Student: The target is a bacterial glutaredoxin.

Target sequence: MVVVEIYTRPGCGYCTHAKRLLSSKGIKFSEYDVYRNPERVSEMRRRTGGRTYPQLLINDKAMGGFDDLLKLEQSNLLLKLSG

Starting minibinder: SLRDRIVDRVFARYADKFARAIRRGDYDALSEVMDEVGDVILDYFEKVLSSPREVAAYADVVGIALLEVMEAAVRNGMPPDEALRRVKRRLRQ

The predicted pose of the binder on its target:
Amino acid sequence: MVVVEIYTRPGCGYCTHAKRLLSSKGIKFSEYDVYRNPERVSEMRRRTGGRTYPQLLINDKAMGGFDDLLKLEQSNLLLKLSG
Amino acid sequence: SLRDRIVDRVFARYADKFARAIRRGDYDALSEVMDEVGDVILDYFEKVLSSPREVAAYADVVGIALLEVMEAAVRNGMPPDEALRRVKRRLRQ
């Protein structure tokens, strides 16, 4: 079973694009909105090293931001997460 | 409108940064600009709306409109003034 997590913020266009892409592939994910849960900012930075949004993790491994998600999609690796 | 005013502020401050990041294909730079813009949008709506859920919803509407219009504008060589008008028009529909 694959666990997909995404850190998001309001006003973030790429966060919207990332969620739409994951949903379009039937990939279930947990969303952590840092505006509603400010403690998640430090958590995200610790887990990913990233300071921008979104940040994606797959099975607890930091995968990067939106451009990294696009690379997974273009390499057909994203389909392996659906299910 | 409230949406028109925040769009004006964003364009006054960030239009050149948007265009440069998009033309370079630099997603890290573009993500950083979008995060800065998101903070400005949130701060604006927090002053005029009382519900955090409404603030987030309005910010999302403006943020995606800005991103999509700016990407298209840079791709098509659209002047910043026209891009601004298109964002406002999109938000009015």

All structures and outcomes here are computed predictions, with nothing measured experimentally.

The first round changes the binder's E to D at position 68. What happens?

Tutor: E68, on helix 3, hydrogen bonds to target H17 and forms a salt bridge with target R20. The variant ranks better and becomes the reference, the best design so far, on which further mutations are made. D68 keeps the hydrogen bond but loses the salt bridge. The shorter acid may suit H17, though the contacts alone don't explain the gain.

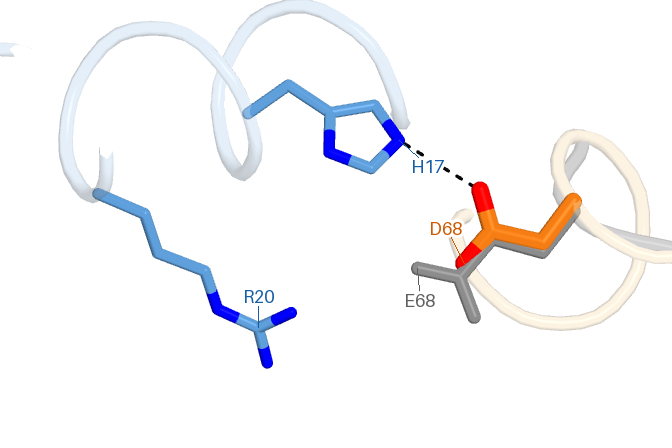
E to D at position 68, with the old side chain gray, the new one orange, and target H17 and R20 blue. Throughout, dashed lines are the polar contacts of just the one model drawn; only those that persist from model to model count as bonds in the text.

Student: What about E to V at position 32?

Tutor: E32, on helix 2, only grazes target T52. The ranking is about the same, so the reference stays. Valine is just as peripheral, which probably explains why losing the charge matters little.

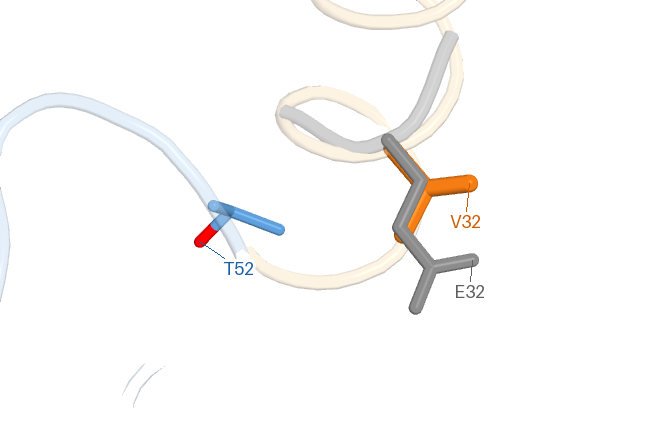
E to V at position 32, with target T52.

Student: And E to K at position 46?

Tutor: E46, on helix 2, rests against target Y35 and hydrogen bonds to it. Lysine ranks worse. It still lies against the ring, but the hydrogen bond goes, as does binder A56's contact with Y35. Lysine cannot accept a hydrogen bond from the tyrosine hydroxyl, a plausible cause. Binder R90 also ends up near the like charge of target R20.

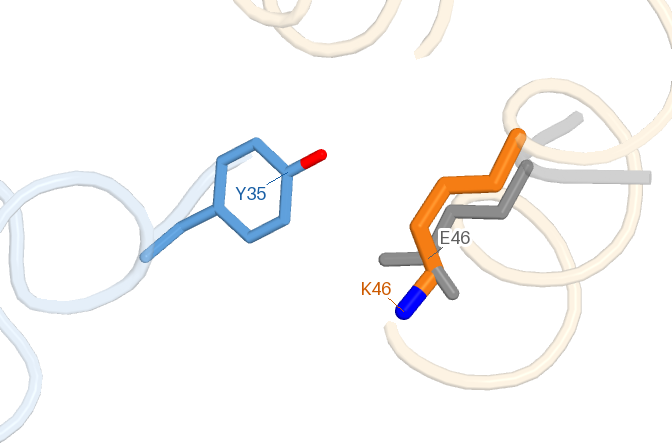
E to K at position 46, with target Y35.

Student: How does E to F at position 46 compare?

Tutor: It replaces the same partner of target Y35, and ranks far worse. No reliable binding arrangement is predicted, so there are no new contacts to interpret. Losing the hydrogen bond acceptor may contribute.

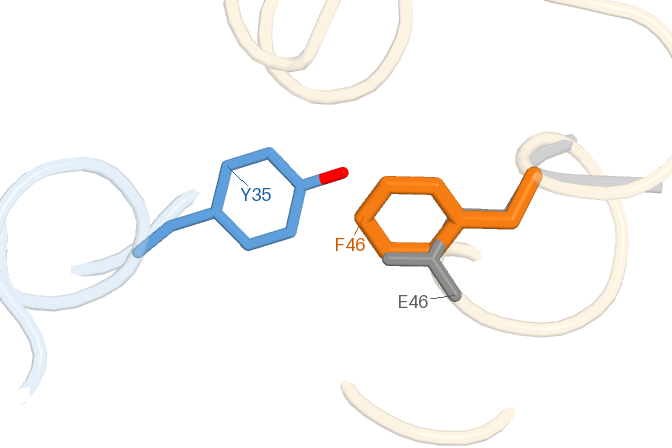
E to F at position 46, with the variant laid onto the reference pose beside target Y35.

Student: What does E to D at position 71 do?

Tutor: E71 reaches from helix 3 to hydrogen bond with target Y14. This round ranks far worse. D71 hardly meets Y14, suggesting that the shorter acid lacks the reach. Binder S31 trades target T52 for Y14, and contacts of binder Y27 with target D67 and binder V55 with target Y35 disappear.

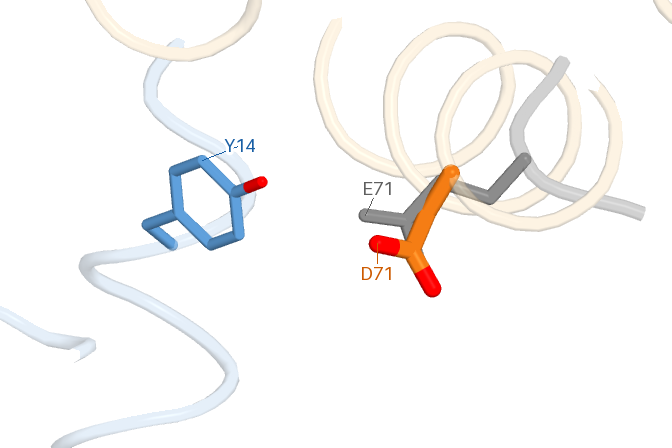
E to D at position 71, with target Y14.

Student: And E to Q at position 46?

Tutor: The glutamate supplies both packing and a hydrogen bond to target Y35. With glutamine, the design ranks worse. Q46 is similar in size yet only brushes Y35, so the charged carboxylate, generally a stronger acceptor than an amide, seems to matter.

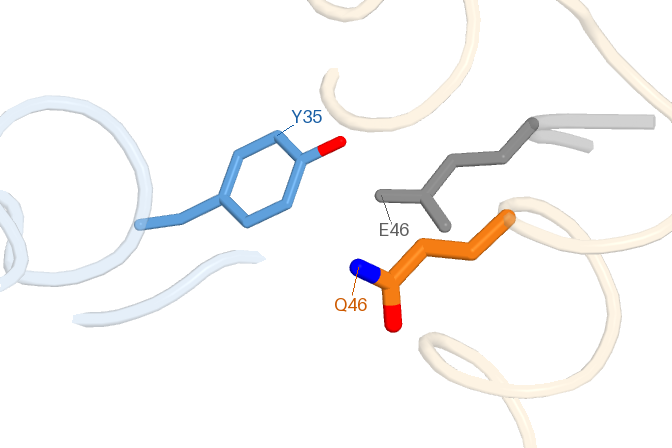
E to Q at position 46, with target Y35.

Student: What comes of L to F at position 67?

Tutor: Binder L67, on helix 3, sits against target G13 and Y14. The mutation ranks far worse. F67 keeps both contacts and adds target H17, but binder Y27 and L30 come away from Y14. The larger ring probably disturbs the neighbouring fit.

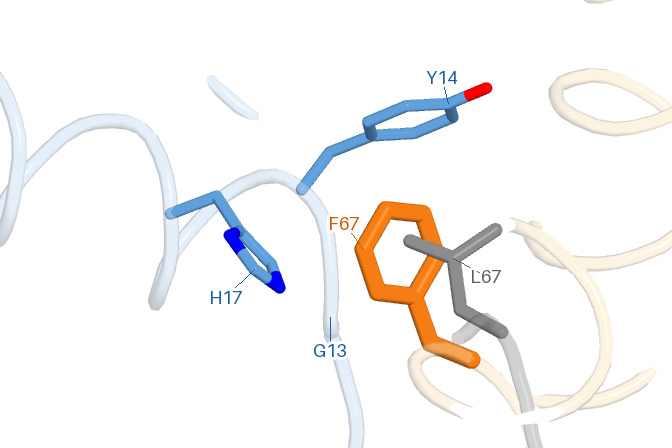
L to F at position 67, with target G13, Y14 and H17.

Student: How about Y to M at position 27?

Tutor: In the reference, Y27 on helix 2 touches target Y14 and D67. The two designs rank about level, and tyrosine stays. M27 scarcely reaches Y14, which suggests that the ring's contacts contribute little.

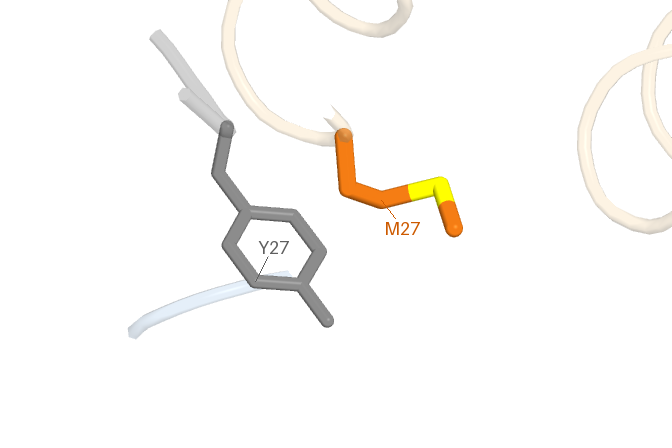
Y to M at position 27, with the old binder laid onto the new pose and no target residue close enough to draw.

Student: And A to N at position 56?

Tutor: A56, on helix 3, nestles against target P10 and Y35. Asparagine ranks far worse, and the prediction cannot place the binder with confidence. A larger, polar side chain may not fit where the methyl group sits.

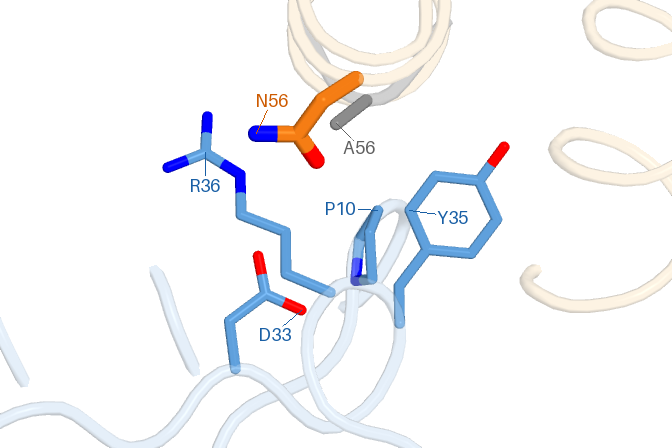
A to N at position 56, with the variant laid onto the reference pose near target P10, D33, Y35 and R36.

Student: What happens with P to F at position 52?

Tutor: P52, on helix 3, makes only glancing contact with target Y35. The result ranks far worse. F52 presses against target Y35 and R36, but binder D35 loses its hydrogen bond to the target Y53 backbone, and binder S31 leaves target T52. The added bulk seems to gain local contact at the expense of the wider interface.

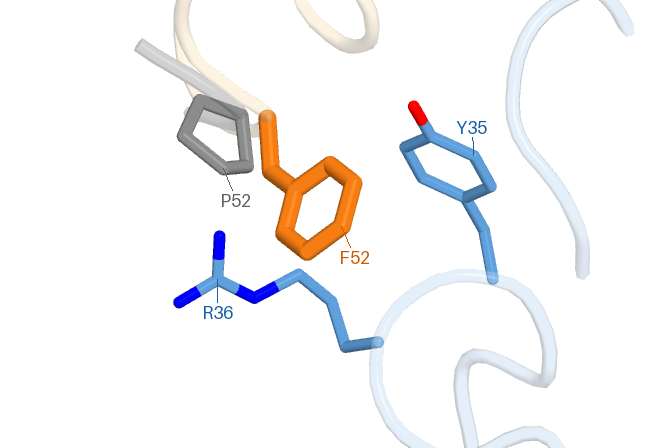
P to F at position 52, with target Y35 and R36.

Student: And A to G at position 59?

Tutor: A59, on helix 3, sets its methyl group against target P10. Glycine ranks far worse. It merely skims target G11, the binder shifts, and binder Y27 and L30 lose target Y14. Both the missing methyl and glycine's tendency to loosen helices could be responsible.

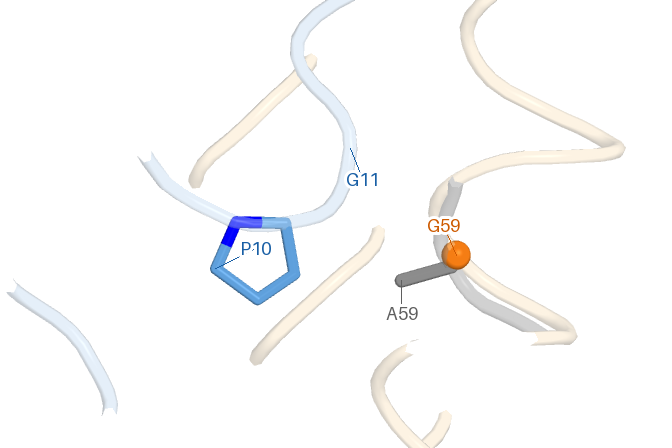
A to G at position 59, with target P10 and G11.

Student: What about L to Q at position 30?

Tutor: L30, on helix 2, leans on target Y14. This variant ranks better and becomes the reference, carrying Q30 along with D68. Glutamine keeps the packing and adds a hydrogen bond to Y14, probably suiting a tyrosine that offers both a ring and a hydroxyl. Binder M34 now touches Y14 too, and binder D35 settles against target Y53.

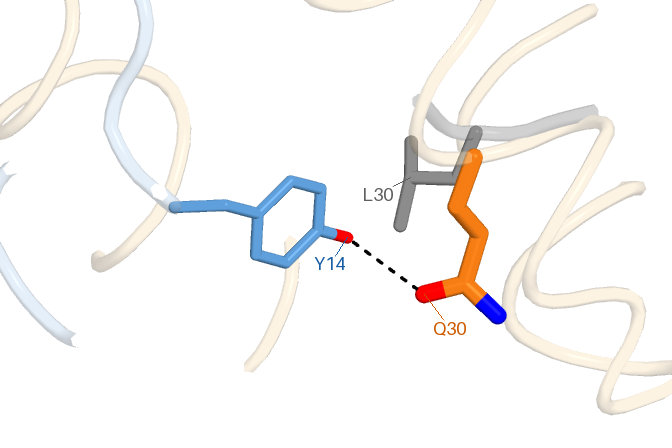
L to Q at position 30, with target Y14.

Student: How does L to S at position 67 fare?

Tutor: The leucine covers target G13 and Y14. Serine ranks worse than the new reference. It hardly reaches G13, binder I64 also loses G13, and binder Q30 loses both its interactions with Y14. Taken with phenylalanine, this suggests a need for a medium-sized hydrophobic side chain.

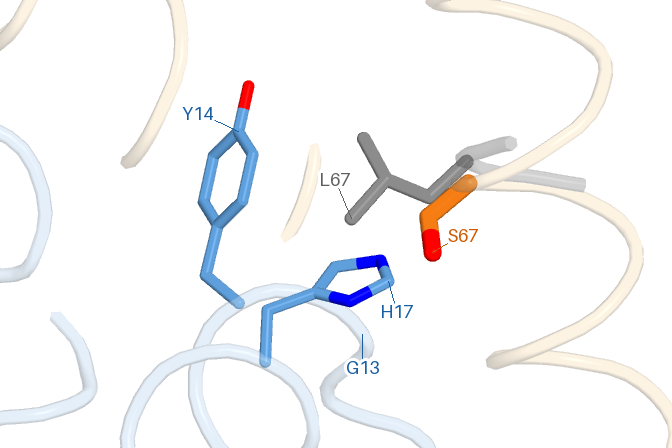
L to S at position 67, with target G13, Y14 and H17.

Student: And D to N at position 60?

Tutor: D60, on helix 3, hydrogen bonds to the backbone of target G11. The amide ranks worse. The binder adopts a different pose, with N60 bonding to the target G13 backbone and touching Y14. The carboxylate may help hold the binder in register on the G11 loop.

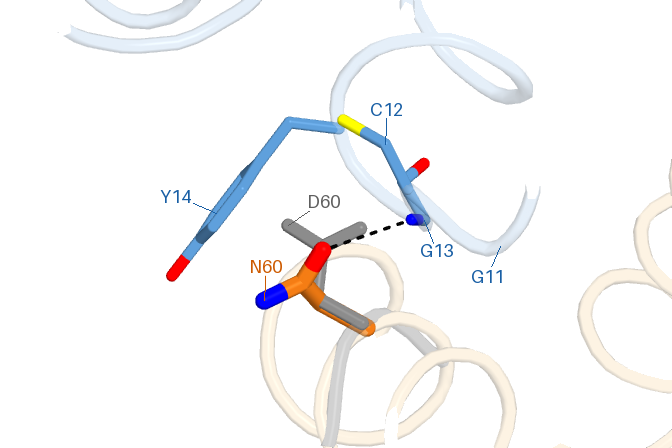
D to N at position 60, with the old binder laid onto the new pose near target G11, C12, G13 and Y14.

Student: What does I to T at position 64 do?

Tutor: I64, on helix 3, lies across target G13, T16 and H17. The ranking is essentially unchanged, so isoleucine stays. T64 hydrogen bonds to T16 instead, which may offset the lost packing.

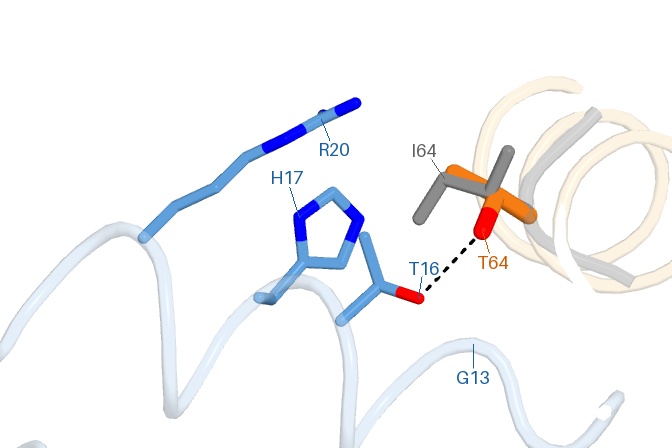
I to T at position 64, with target G13, T16, H17 and R20.

Student: And Y to A at position 44?

Tutor: Y44, on helix 2, has no consistent contact with the target. Alanine ranks better and joins the reference. It makes no steady contact either, although binder V55 replaces A56 against target Y35. The effect may be indirect; the contacts don't explain it.

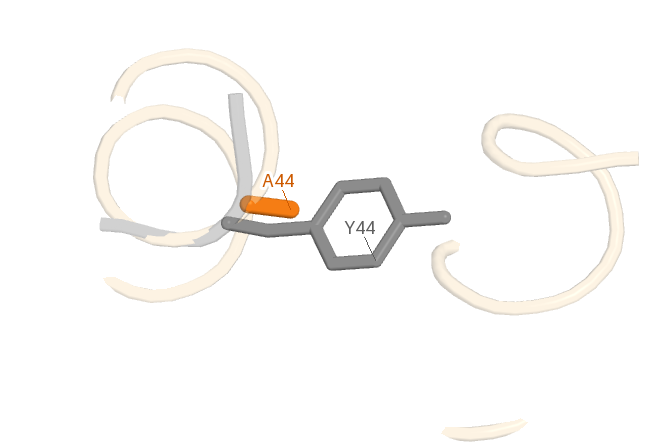
Y to A at position 44, with no target residue close enough to draw.

Student: How about R to A at position 53?

Tutor: Binder R53, on helix 3, just brushes target R36. The variant ranks about the same and is not kept. A53 is equally marginal, so any repulsion between the arginines is probably minor.

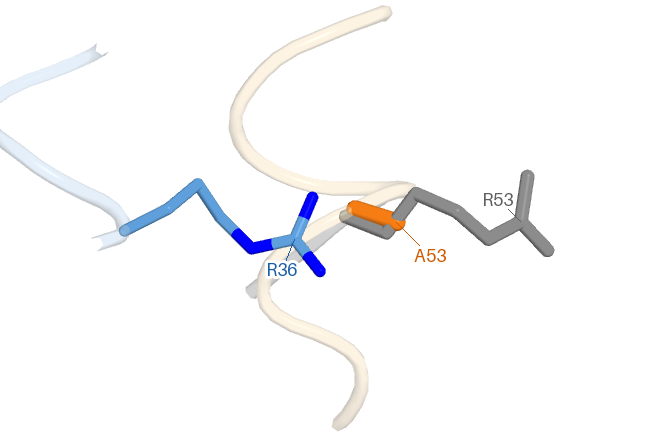
R to A at position 53, with target R36.

Student: And E to Y at position 46?

Tutor: E46 still lies against target Y35 and hydrogen bonds to it. Tyrosine ranks worse. The binder sits differently, with Y46 packing and hydrogen bonding against target H17 instead. As with the other replacements here, losing the carboxylate's bond to Y35 is a likely cost.

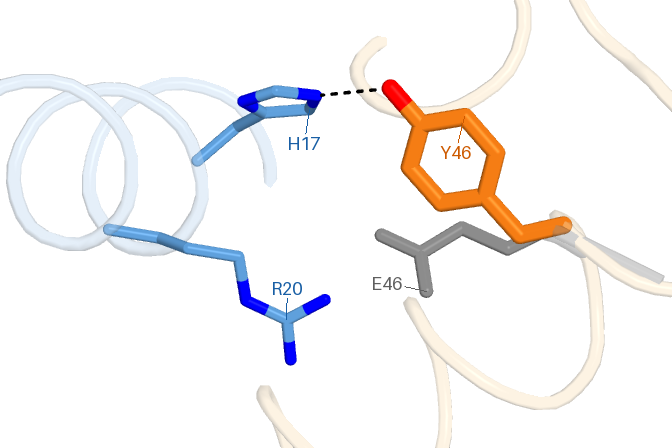
E to Y at position 46, with the old binder laid onto the new pose near target H17 and R20.

Student: Which design is best overall?

Tutor: The one combining E to D at position 68, L to Q at position 30 and Y to A at position 44. It ranks far better than the start, and its interface is predicted with confidence.

Final sequence: SLRDRIVDRVFARYADKFARAIRRGDYDAQSEVMDEVGDVILDAFEKVLSSPREVAAYADVVGIALLDVMEAAVRNGMPPDEALRRVKRRLRQ

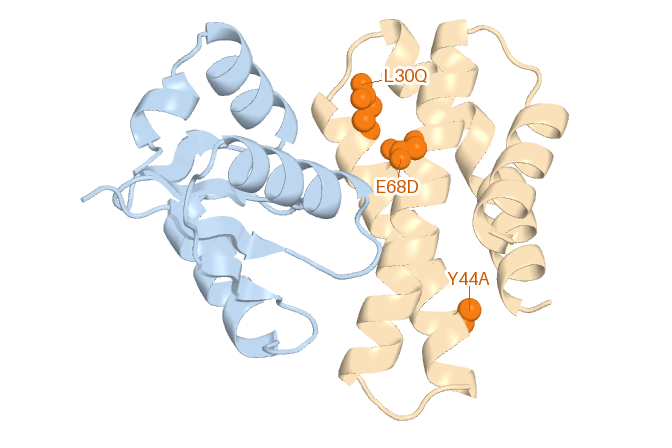
The final complex, with the target pale blue, the binder pale orange, and side chains that differ from the start as orange spheres.

Student: What does this target want from a binder?

Tutor: Around target P10, G11 and Y35, the predictions favor a close fit and well-placed acids: alanine at binder positions 56 and 59, aspartate at 60 for the G11 backbone, and glutamate at 46 for Y35. Around target Y14 and H17, they favor glutamine at 30, leucine at 67 and aspartate at 68. Glutamate is preferred to aspartate at 71, although its bond to Y14 is not among the final contacts, and alanine is preferred to tyrosine at 44 for unclear reasons.

Binder D35 bonds to the target Y53 backbone, D39 pairs with target R9, and L42 rests on target P10 and Y35, but no round tests them. Positions 27, 32, 53 and 64 tolerate the replacements tried.

The predictions disfavor added bulk at 52, 56 or 67, trimming 59 or 67, and removing the acid at 46 or 60. A new contact tends to be favored only when the surrounding fit survives.